# Shaping an antibody interface against ApaG

The target is the Co2+/Mg2+ efflux protein ApaG from Alteromonadaceae, and the binder is an antibody Fv. Every structure and outcome here comes from a computational model and remains unverified by experiment.

Target: MQTTSDIVIEVNTQFIGQHTGDNVIRYAFTYHITMTNIGLEPLQLRNRYWLITDGNGDTQEVSGAGVVGEEPVIAPDESFEYRSGAVLDTPVGTMQGHYEFEFKDGTLFKAPINVFSLAVANALN

Starting design: VH: DVQLQESGPGLVKPSQSLSLTCTVTGYSITSGHSWNWIRQFPGNELEWMGYIKYDGSTNYNPSLKSRISITRDTSKNQFFLQLNPVTTEDTATYYCARGNDYYGNFDYWGQGTLVTVSA VL: DIKMTQSPSLMSASPGEKVTMTCSASSSLQNIYWYQQKPRSSPKPWIYLTILLASGVPARFSGSGSGTSYSLTISSMEAEDAATYYCQQVQNSPFTFGAGTKLEIK

Computed backbone of the complex, before any changes:
Amino acid sequence: MQTTSDIVIEVNTQFIGQHTGDNVIRYAFTYHITMTNIGLEPLQLRNRYWLITDGNGDTQEVSGAGVVGEEPVIAPDESFEYRSGAVLDTPVGTMQGHYEFEFKDGTLFKAPINVFSLAVANALN
Amino acid sequence: DVQLQESGPGLVKPSQSLSLTCTVTGYSITSGHSWNWIRQFPGNELEWMGYIKYDGSTNYNPSLKSRISITRDTSKNQFFLQLNPVTTEDTATYYCARGNDYYGNFDYWGQGTLVTVSA
Amino acid sequence: DIKMTQSPSLMSASPGEKVTMTCSASSSLQNIYWYQQKPRSSPKPWIYLTILLASGVPARFSGSGSGTSYSLTISSMEAEDAATYYCQQVQNSPFTFGAGTKLEIK
């Protein structure tokens, strides 16, 4: 199967903290995305889609233009990175989705983001 | 102890250029984060105007794109706002602020400077 | 543009009362941010990543919500909490703020 992967996507996650309000605990995470263009042409990030699933199986979908207010052009052998956050009702969950990139000629393609975990790490004292 | 401080003229005439300086101490503007201009109108509405990032790239509010320029002088650790031309609707308190690139919030703000645009 | 709508625009509370104010977005967000502003002062970071308290924020404050509906809650009002609170998104350009909720002490 031909991949859309002129873009290599790396993901790192971190649990940031939790907060209890109204007897409900919620968990905040950050994720750090690095997108590297390994193709031969500049690519412009146009759209993103996320499916976020918590430990109870409840889902949240997010879509929109760009990331963190930007639609970067990523030249061959260059990278773009950003951070953003997600809040779950459970200490474990997942994210998956895709980015949509545009070639100079206006052709669009989707770069899938393989599912990755958001999890509270067990901390040792 | 990161501090931001706005400076510039408090009165500008319509059709002229507004120029403001933000002086940053306690953190190098080339070391990280985004360096933002935000204004607050007399009715208290806040408007994000744009930023310059640590790498020098810019992002502007589309509503201002034809009129706004954000630049920097890294040797003085300063970044600048230019808005040209202005109208009386540009009367506002202008803040500079650091956009935290790890958490996403505006974590440090200047004290603000009032700019009045009046004939 | 993502429109952030805060409600109510003005409210009052007596010491000890629970206070809840809302912020809704015209499209789904992953997170929102809250700022406190007192007269003649710049906004202060208050809540980030929807639920986390900025440094120095009293534990009586909490944030919640997801999607298009978010809230800031004070479990027991104190006089020092009288201020205007703004919500904000940084997911899409332009970054946008709500119009604010002014909270007064009774």
């Amino acid at each position: 199967m031909q991949t859309t992967s002129d873009i290599v996507i790396e993901v790192n996650t971190q649990f940031i903290g939790q907060h209890t309000g109204d007897n409900v605990i919620r968990y905040a995470f950050t994720y750090h995305i690095t997108m590297t263009n390994i193709g031969l042409e500049p690519l412009q990030l146009r759209n993103r889609y996320w499916l976020i699933t918590d430990g109870n199986g409840d889902t949240q979908e997010v879509s929109g233009a760009g990331v963190v207010g930007e639609e970067p052009v990523i030249a061959p052998d260059e990278s773009f990175e950003y951070r953003s956050g997600a809040v779950l009702d459970t200490p474990v969950g997942t994210m998956q989705g895709h980015y949509e990139f545009e070639f100079k000629d206006g052709t669009l393609f989707k770069a899938p983001i393989n599912v990755f975990s958001l999890a509270v790490a067990n901390a040792l004292n | 102890d990161v501090q931001l401080q706005e400076s510039g003229p408090g009165l500008v005439k319509p059709s002229q250029s507004l120029s403001l300086t933000c002086t940053v101490t306690g953190y190098s503007i080339t070391s990280g984060h985004s360096w933002n201009w935000i204004r607050q109108f007399p009715g208290n509405e806040l408007e994000w105007m744009g930023y310059i990032k640590y790498d020098g790239s810019t992002n502007y509010n589309p509503s201002l794109k034809s009129r706004i320029s954000i630049t920097r002088d890294t040797s003085k650790n300063q970044f600048f706002l230019q808005l040209n031309p202005v109208t009386t609707e540009d009367t506002a308190t202008y803040y500079c602020a650091r956009g935290n690139d790890y958490y996403g919030n505006f974590d440090y703000w200047g004290q603000g400077t009032l700019v009045t645009v009046s004939a | 543009d993502i429109k952030m709508t805060q409600s109510p625009s003005l409210m009052s509370a007596s010491p000890g009362e629970k206070v809840t104010m809302t912020c809704s977005a015209s499209s789904s967000l992953q997170n929102i941010y809250w700022y406190q502003q007192k007269p003649r002062s710049s906004p202060k970071p208050w809540i980030y990543l929807t639920i986390l308290l900025a440094s120095g924020v009293p534990a009586r404050f909490s944030g919640s919500g997801s999607g298009t509906s978010y809230s800031l809650t004070i479990s027991s009002m104190e006089a020092e909490d009288a201020a205007t609170y703004y919500c904000q998104q940084v997911q899409n350009s332009p970054f946008t703020f709500g119009a604010g909720t002014k909270l007064e002490i009774k």

Binder residues are marked HC (heavy chain) or LC (light chain) and numbered sequentially along each chain. Unmarked residues belong to ApaG.

The Fv sits across several strands and an adjoining loop. LC CDR-L2 covers Ile16, His19 and Ala28, while CDR-L1 reaches Tyr31, Val62 and Gly85. CDR-L3 and HC CDR-H2 share the loop from Val68 to Glu70, and CDR-H3 meets Gln14, Ile16 and Arg83. Each round modifies the template, meaning the leading design at that point, and is compared with it.

## 1. What does LC L52N do?

LC Leu52, in CDR-L2, lies against Ile16, Gly17 and Ala28. The replacement is predicted to impair binding. Asparagine leaves that patch to hydrogen bond with His19, and neighboring LC Leu49 loses Ile16. The polar bond probably cannot repay the lost hydrophobic cover.

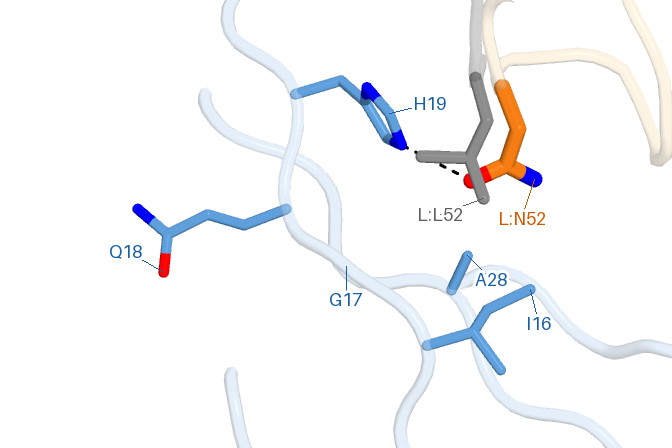
LC L52N near Ile16, His19 and Ala28, with the old side chain gray, the new one orange and target residues blue. Each close-up shows one of several predicted models, with close polar atoms joined by dashes; the description keeps to bonds found in a majority of the models.

## 2. How does HC Y102W fare?

HC Tyr102, in CDR-H3, hydrogen bonds to Gln14 and rests on Arg83. Predicted affinity holds steady. Tryptophan keeps only the Arg83 contact, so the larger ring seems to bring no net benefit.

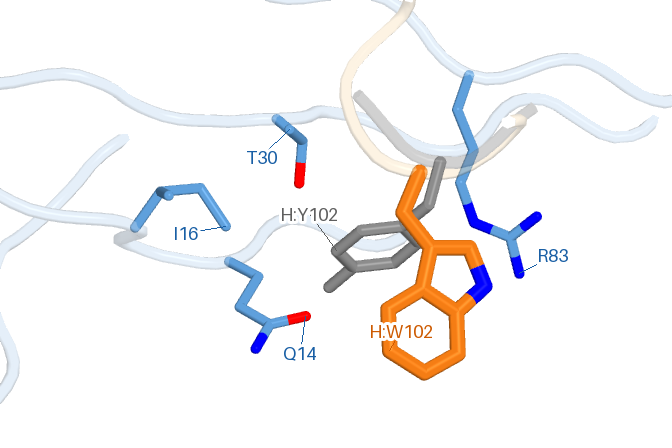
HC Y102W beside Gln14 and Arg83.

## 3. And HC Y102F?

This removes just the hydroxyl with which HC Tyr102 reaches Gln14. The design performs about equally in silico. Phenylalanine still leans on Arg83, suggesting that the hydrogen bond contributes little.

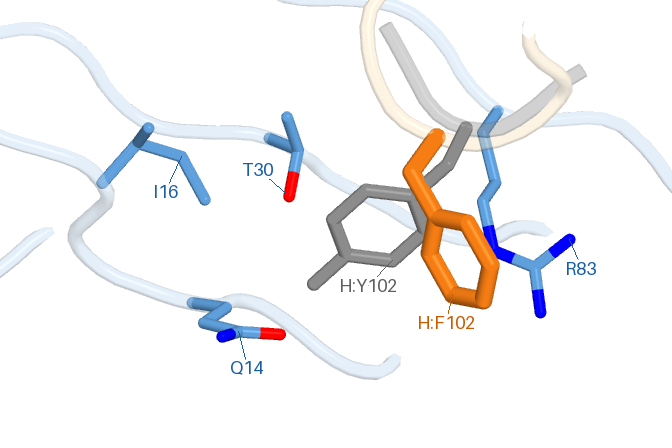
HC Y102F with Gln14 and Arg83.

## 4. What follows from LC V90E?

LC Val90, in CDR-L3, only grazes Val68. The prediction is essentially unchanged. Glutamate stays just as peripheral, which may be why its charge is tolerated, though HC Tyr103 loses contact with Ile16.

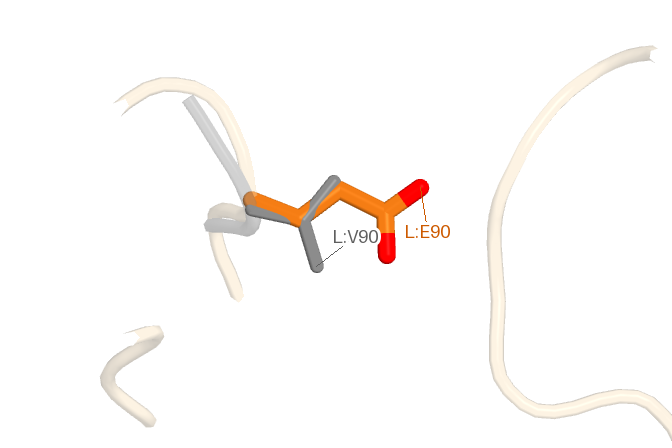
LC V90E, with no target residue close enough to be drawn.

## 5. Does LC L53Q matter?

LC Leu53, in CDR-L2, just brushes His19. The design comes out level in the prediction. Glutamine makes the same faint contact, so little appears to be at stake here. LC Leu53 stays, and the starting design is still the template.

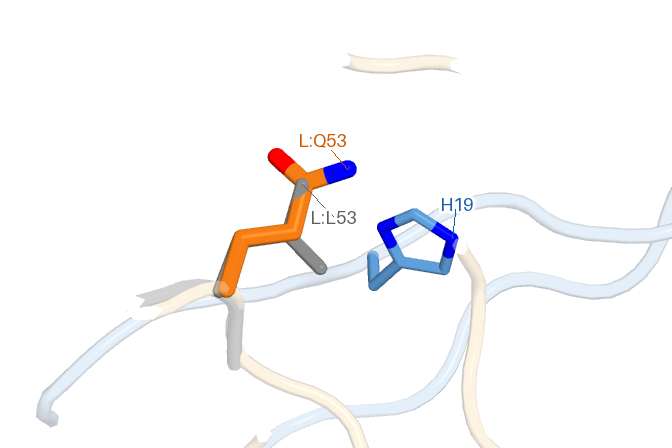
LC L53Q near His19.

## 6. What about LC V90A + F95M?

Within CDR-L3, LC Val90 skims Val68 and LC Phe95 presses against it. The pair underperforms in silico. Alanine hardly reaches Val68 and Gly69, and methionine finds no stable contact. Losing the ring on Val68 is a plausible cause, but neither replacement is tested alone.

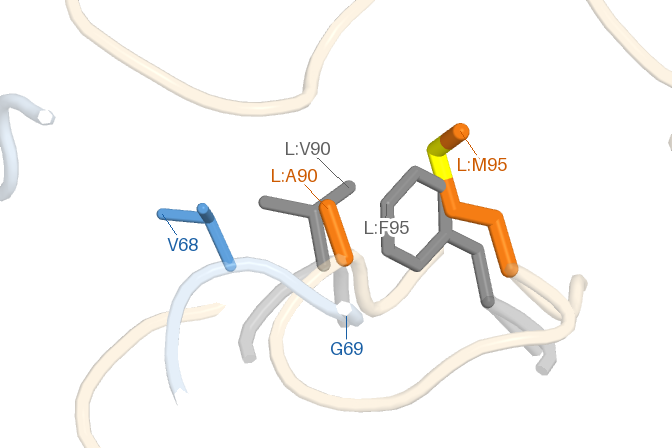
LC V90A + F95M near Val68 and Gly69.

## 7. What happens with LC Q91H?

LC Gln91, in CDR-L3, rests against Arg48 and makes a backbone-to-backbone hydrogen bond with Gly69. The modelled interface improves, and this becomes the template. Histidine gives up that bond but hydrogen bonds to Arg48, through both side chain and backbone, and to the Ser63 backbone. LC Phe95 also reaches Gly69. A compact polar ring may suit this polar site better than a flexible amide.

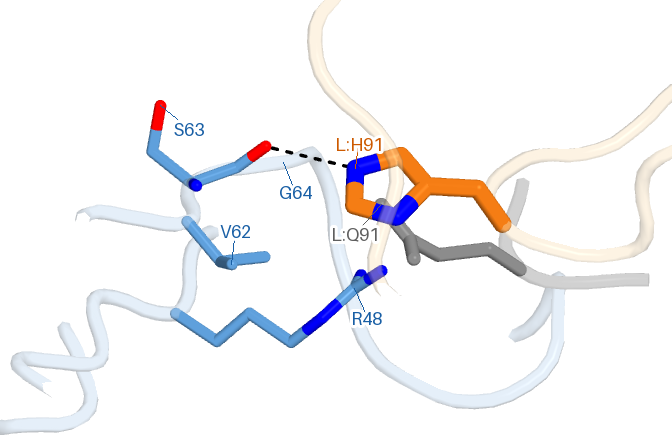
LC Q91H among Arg48, Val62, Ser63 and Gly64.

## 8. What is the effect of LC I51P?

LC Ile51, in CDR-L2, nestles among His19, Arg26, Tyr27, Ala28 and Val87. Predicted affinity decreases sharply. Proline retains Arg26 and Val87 and gains a backbone hydrogen bond to His19, but loses Tyr27 and Ala28. It probably fills the site poorly, and its constrained backbone may strain the loop.

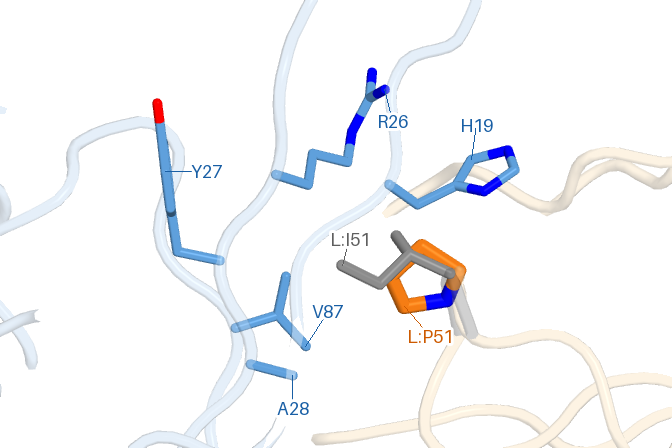
LC I51P surrounded by His19, Arg26, Tyr27, Ala28 and Val87.

## 9. How does LC S93T compare?

LC Ser93, in CDR-L3, sits against Gly69. The replacement comes out behind in the prediction. Threonine keeps that contact, but LC Phe95 slips off Gly69. Branching next to the backbone may crowd the two loops.

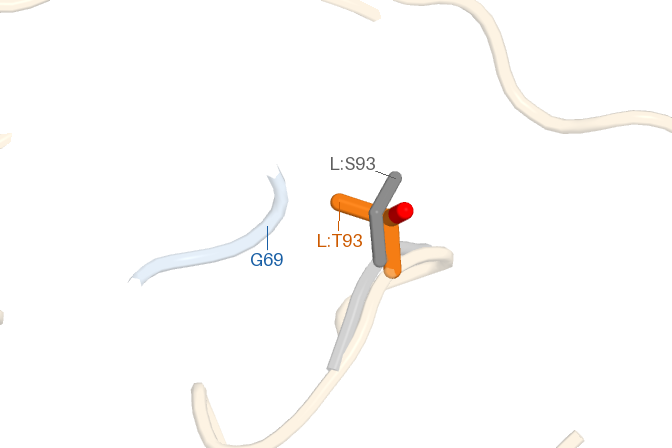
LC S93T beside Gly69.

## 10. And LC S93N?

The same serine against Gly69 now becomes asparagine. This is predicted to improve binding and joins the template. Asparagine also lies on Gly69, while the more distant LC Leu49 regains Ala28. The local contacts do not explain the gain, though asparagine lacks threonine's branch next to the backbone.

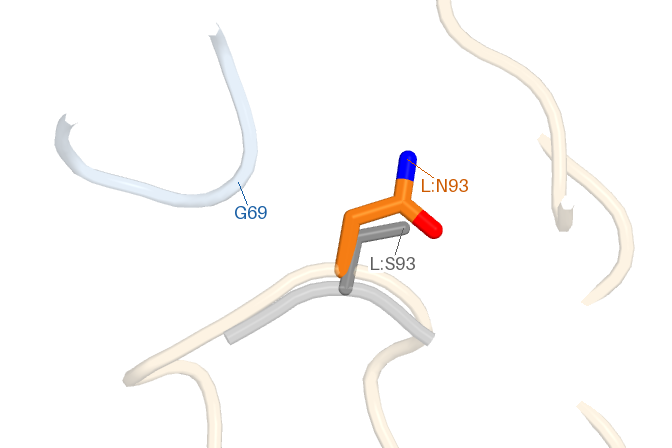
LC S93N beside Gly69.

## 11. What does HC Y102M change?

In the current template, HC Tyr102 contacts only Arg83. Predicted affinity scarcely moves, and tyrosine stays. Methionine merely brushes Gln14, Thr30 and Arg83, so even the aromatic ring appears dispensable.

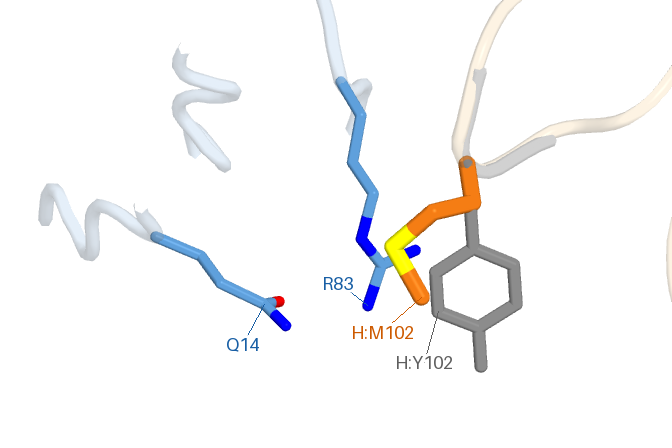
HC Y102M near Gln14 and Arg83.

## 12. How does HC N59Y + LC Q30H fare?

HC Asn59, in CDR-H2, hydrogen bonds to the Gly69 backbone. LC Gln30, in CDR-L1, touches Val62 and hydrogen bonds to Tyr31 and the Gly85 backbone. The modelled interface deteriorates markedly. Tyrosine shifts to Glu70, lying against it and hydrogen bonding to it. Histidine keeps Tyr31 and Val62 and adds Trp50 and Ile52, but drops Gly85. The rings may fit less well than the amides despite their new contacts, and either could be responsible.

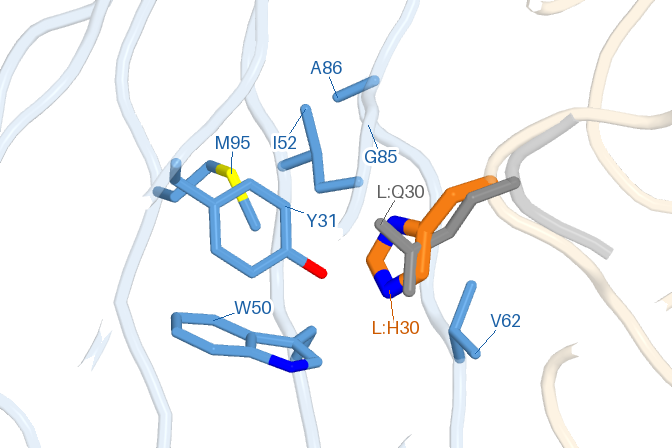
LC Q30H among Tyr31, Trp50, Ile52, Val62 and Gly85.

## 13. What comes of HC D101S + LC N31D?

HC Asp101, in CDR-H3, is at the fringe of Arg83, and LC Asn31, in CDR-L1, hydrogen bonds to the Gly85 backbone. The pair outperforms the template in silico and is carried forward.

Serine remains marginal, while aspartate rests on Gly85 without the hydrogen bond, and LC Gln30 loses its own bond there. LC His91 trades its side-chain bonds to Arg48 and Ser63 for one to Ser84, and pairs its backbone with those of Val68 and Gly69. This reseating may underlie the gain, which cannot be assigned to either replacement alone.

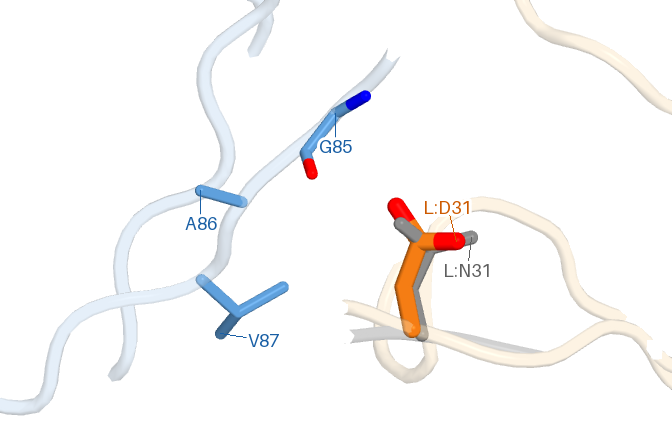
LC N31D near Gly85, Ala86 and Val87.

## 14. What does LC L52F do?

LC Leu52 now spans Ile16, Gly17, Gln18 and Ala28. The replacement falls far behind in the prediction. Phenylalanine keeps all but Gln18, yet LC Leu49 loses Ile16 and Ala28. The bulky ring probably displaces its neighbor, suggesting that shape matters alongside hydrophobicity.

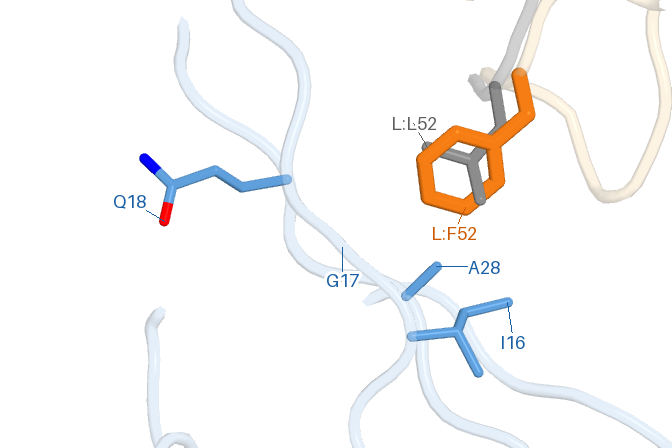
LC L52F against Ile16, Gly17, Gln18 and Ala28.

## 15. What about LC L52G + L53Q?

LC Leu52 covers that same patch, and LC Leu53 has by now settled against His19. Predicted affinity decreases. Both new residues only graze His19, and LC Leu49 loses Ala28. Stripping away LC Leu52 is the likelier cause, since L53Q alone was neutral, although on a template where that leucine made less contact.

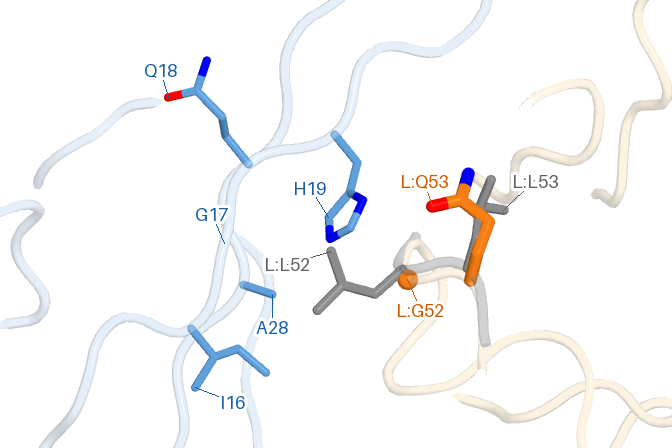
LC L52G + L53Q near Ile16, His19 and Ala28.

## What does this target want from a binder?

The best design is that of round 13, carrying HC D101S and LC N31D + Q91H + S93N. It comes out far ahead of the start in the prediction, and its interface is modelled with confidence.

Final design: VH: DVQLQESGPGLVKPSQSLSLTCTVTGYSITSGHSWNWIRQFPGNELEWMGYIKYDGSTNYNPSLKSRISITRDTSKNQFFLQLNPVTTEDTATYYCARGNSYYGNFDYWGQGTLVTVSA VL: DIKMTQSPSLMSASPGEKVTMTCSASSSLQDIYWYQQKPRSSPKPWIYLTILLASGVPARFSGSGSGTSYSLTISSMEAEDAATYYCQQVHNNPFTFGAGTKLEIK

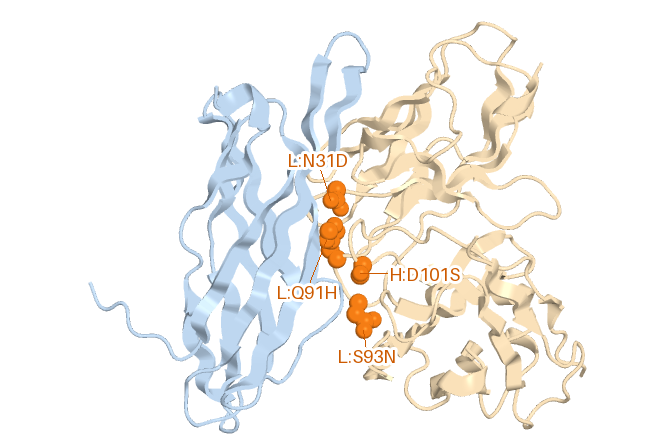
The final complex, with ApaG pale blue, the Fv pale orange and side chains that differ from the start as orange spheres.

The predictions favor well-fitted aliphatic side chains over the strands around Ile16 and Ala28: LC Ile51 and Leu52, supported by LC Leu49. Proline at LC 51 is best avoided, as are asparagine, phenylalanine and probably glycine at LC 52.

Around Arg48 and the Val68 to Glu70 loop, they favor histidine at LC 91 and asparagine, rather than threonine, at LC 93. Evidence for keeping LC Phe95, LC Gln30 and HC Asn59, and for adopting HC Ser101 and LC Asp31, comes only from paired replacements. HC Tyr51 and Lys53 hold Glu70 through a hydrogen bond and a salt bridge, but remain untested.

HC 102, LC 90 and LC 53 tolerate the single replacements tried without a predicted gain. Overall, the model prefers a snug hydrophobic fit on the strands and polar side chains that sit closely along the target's loop.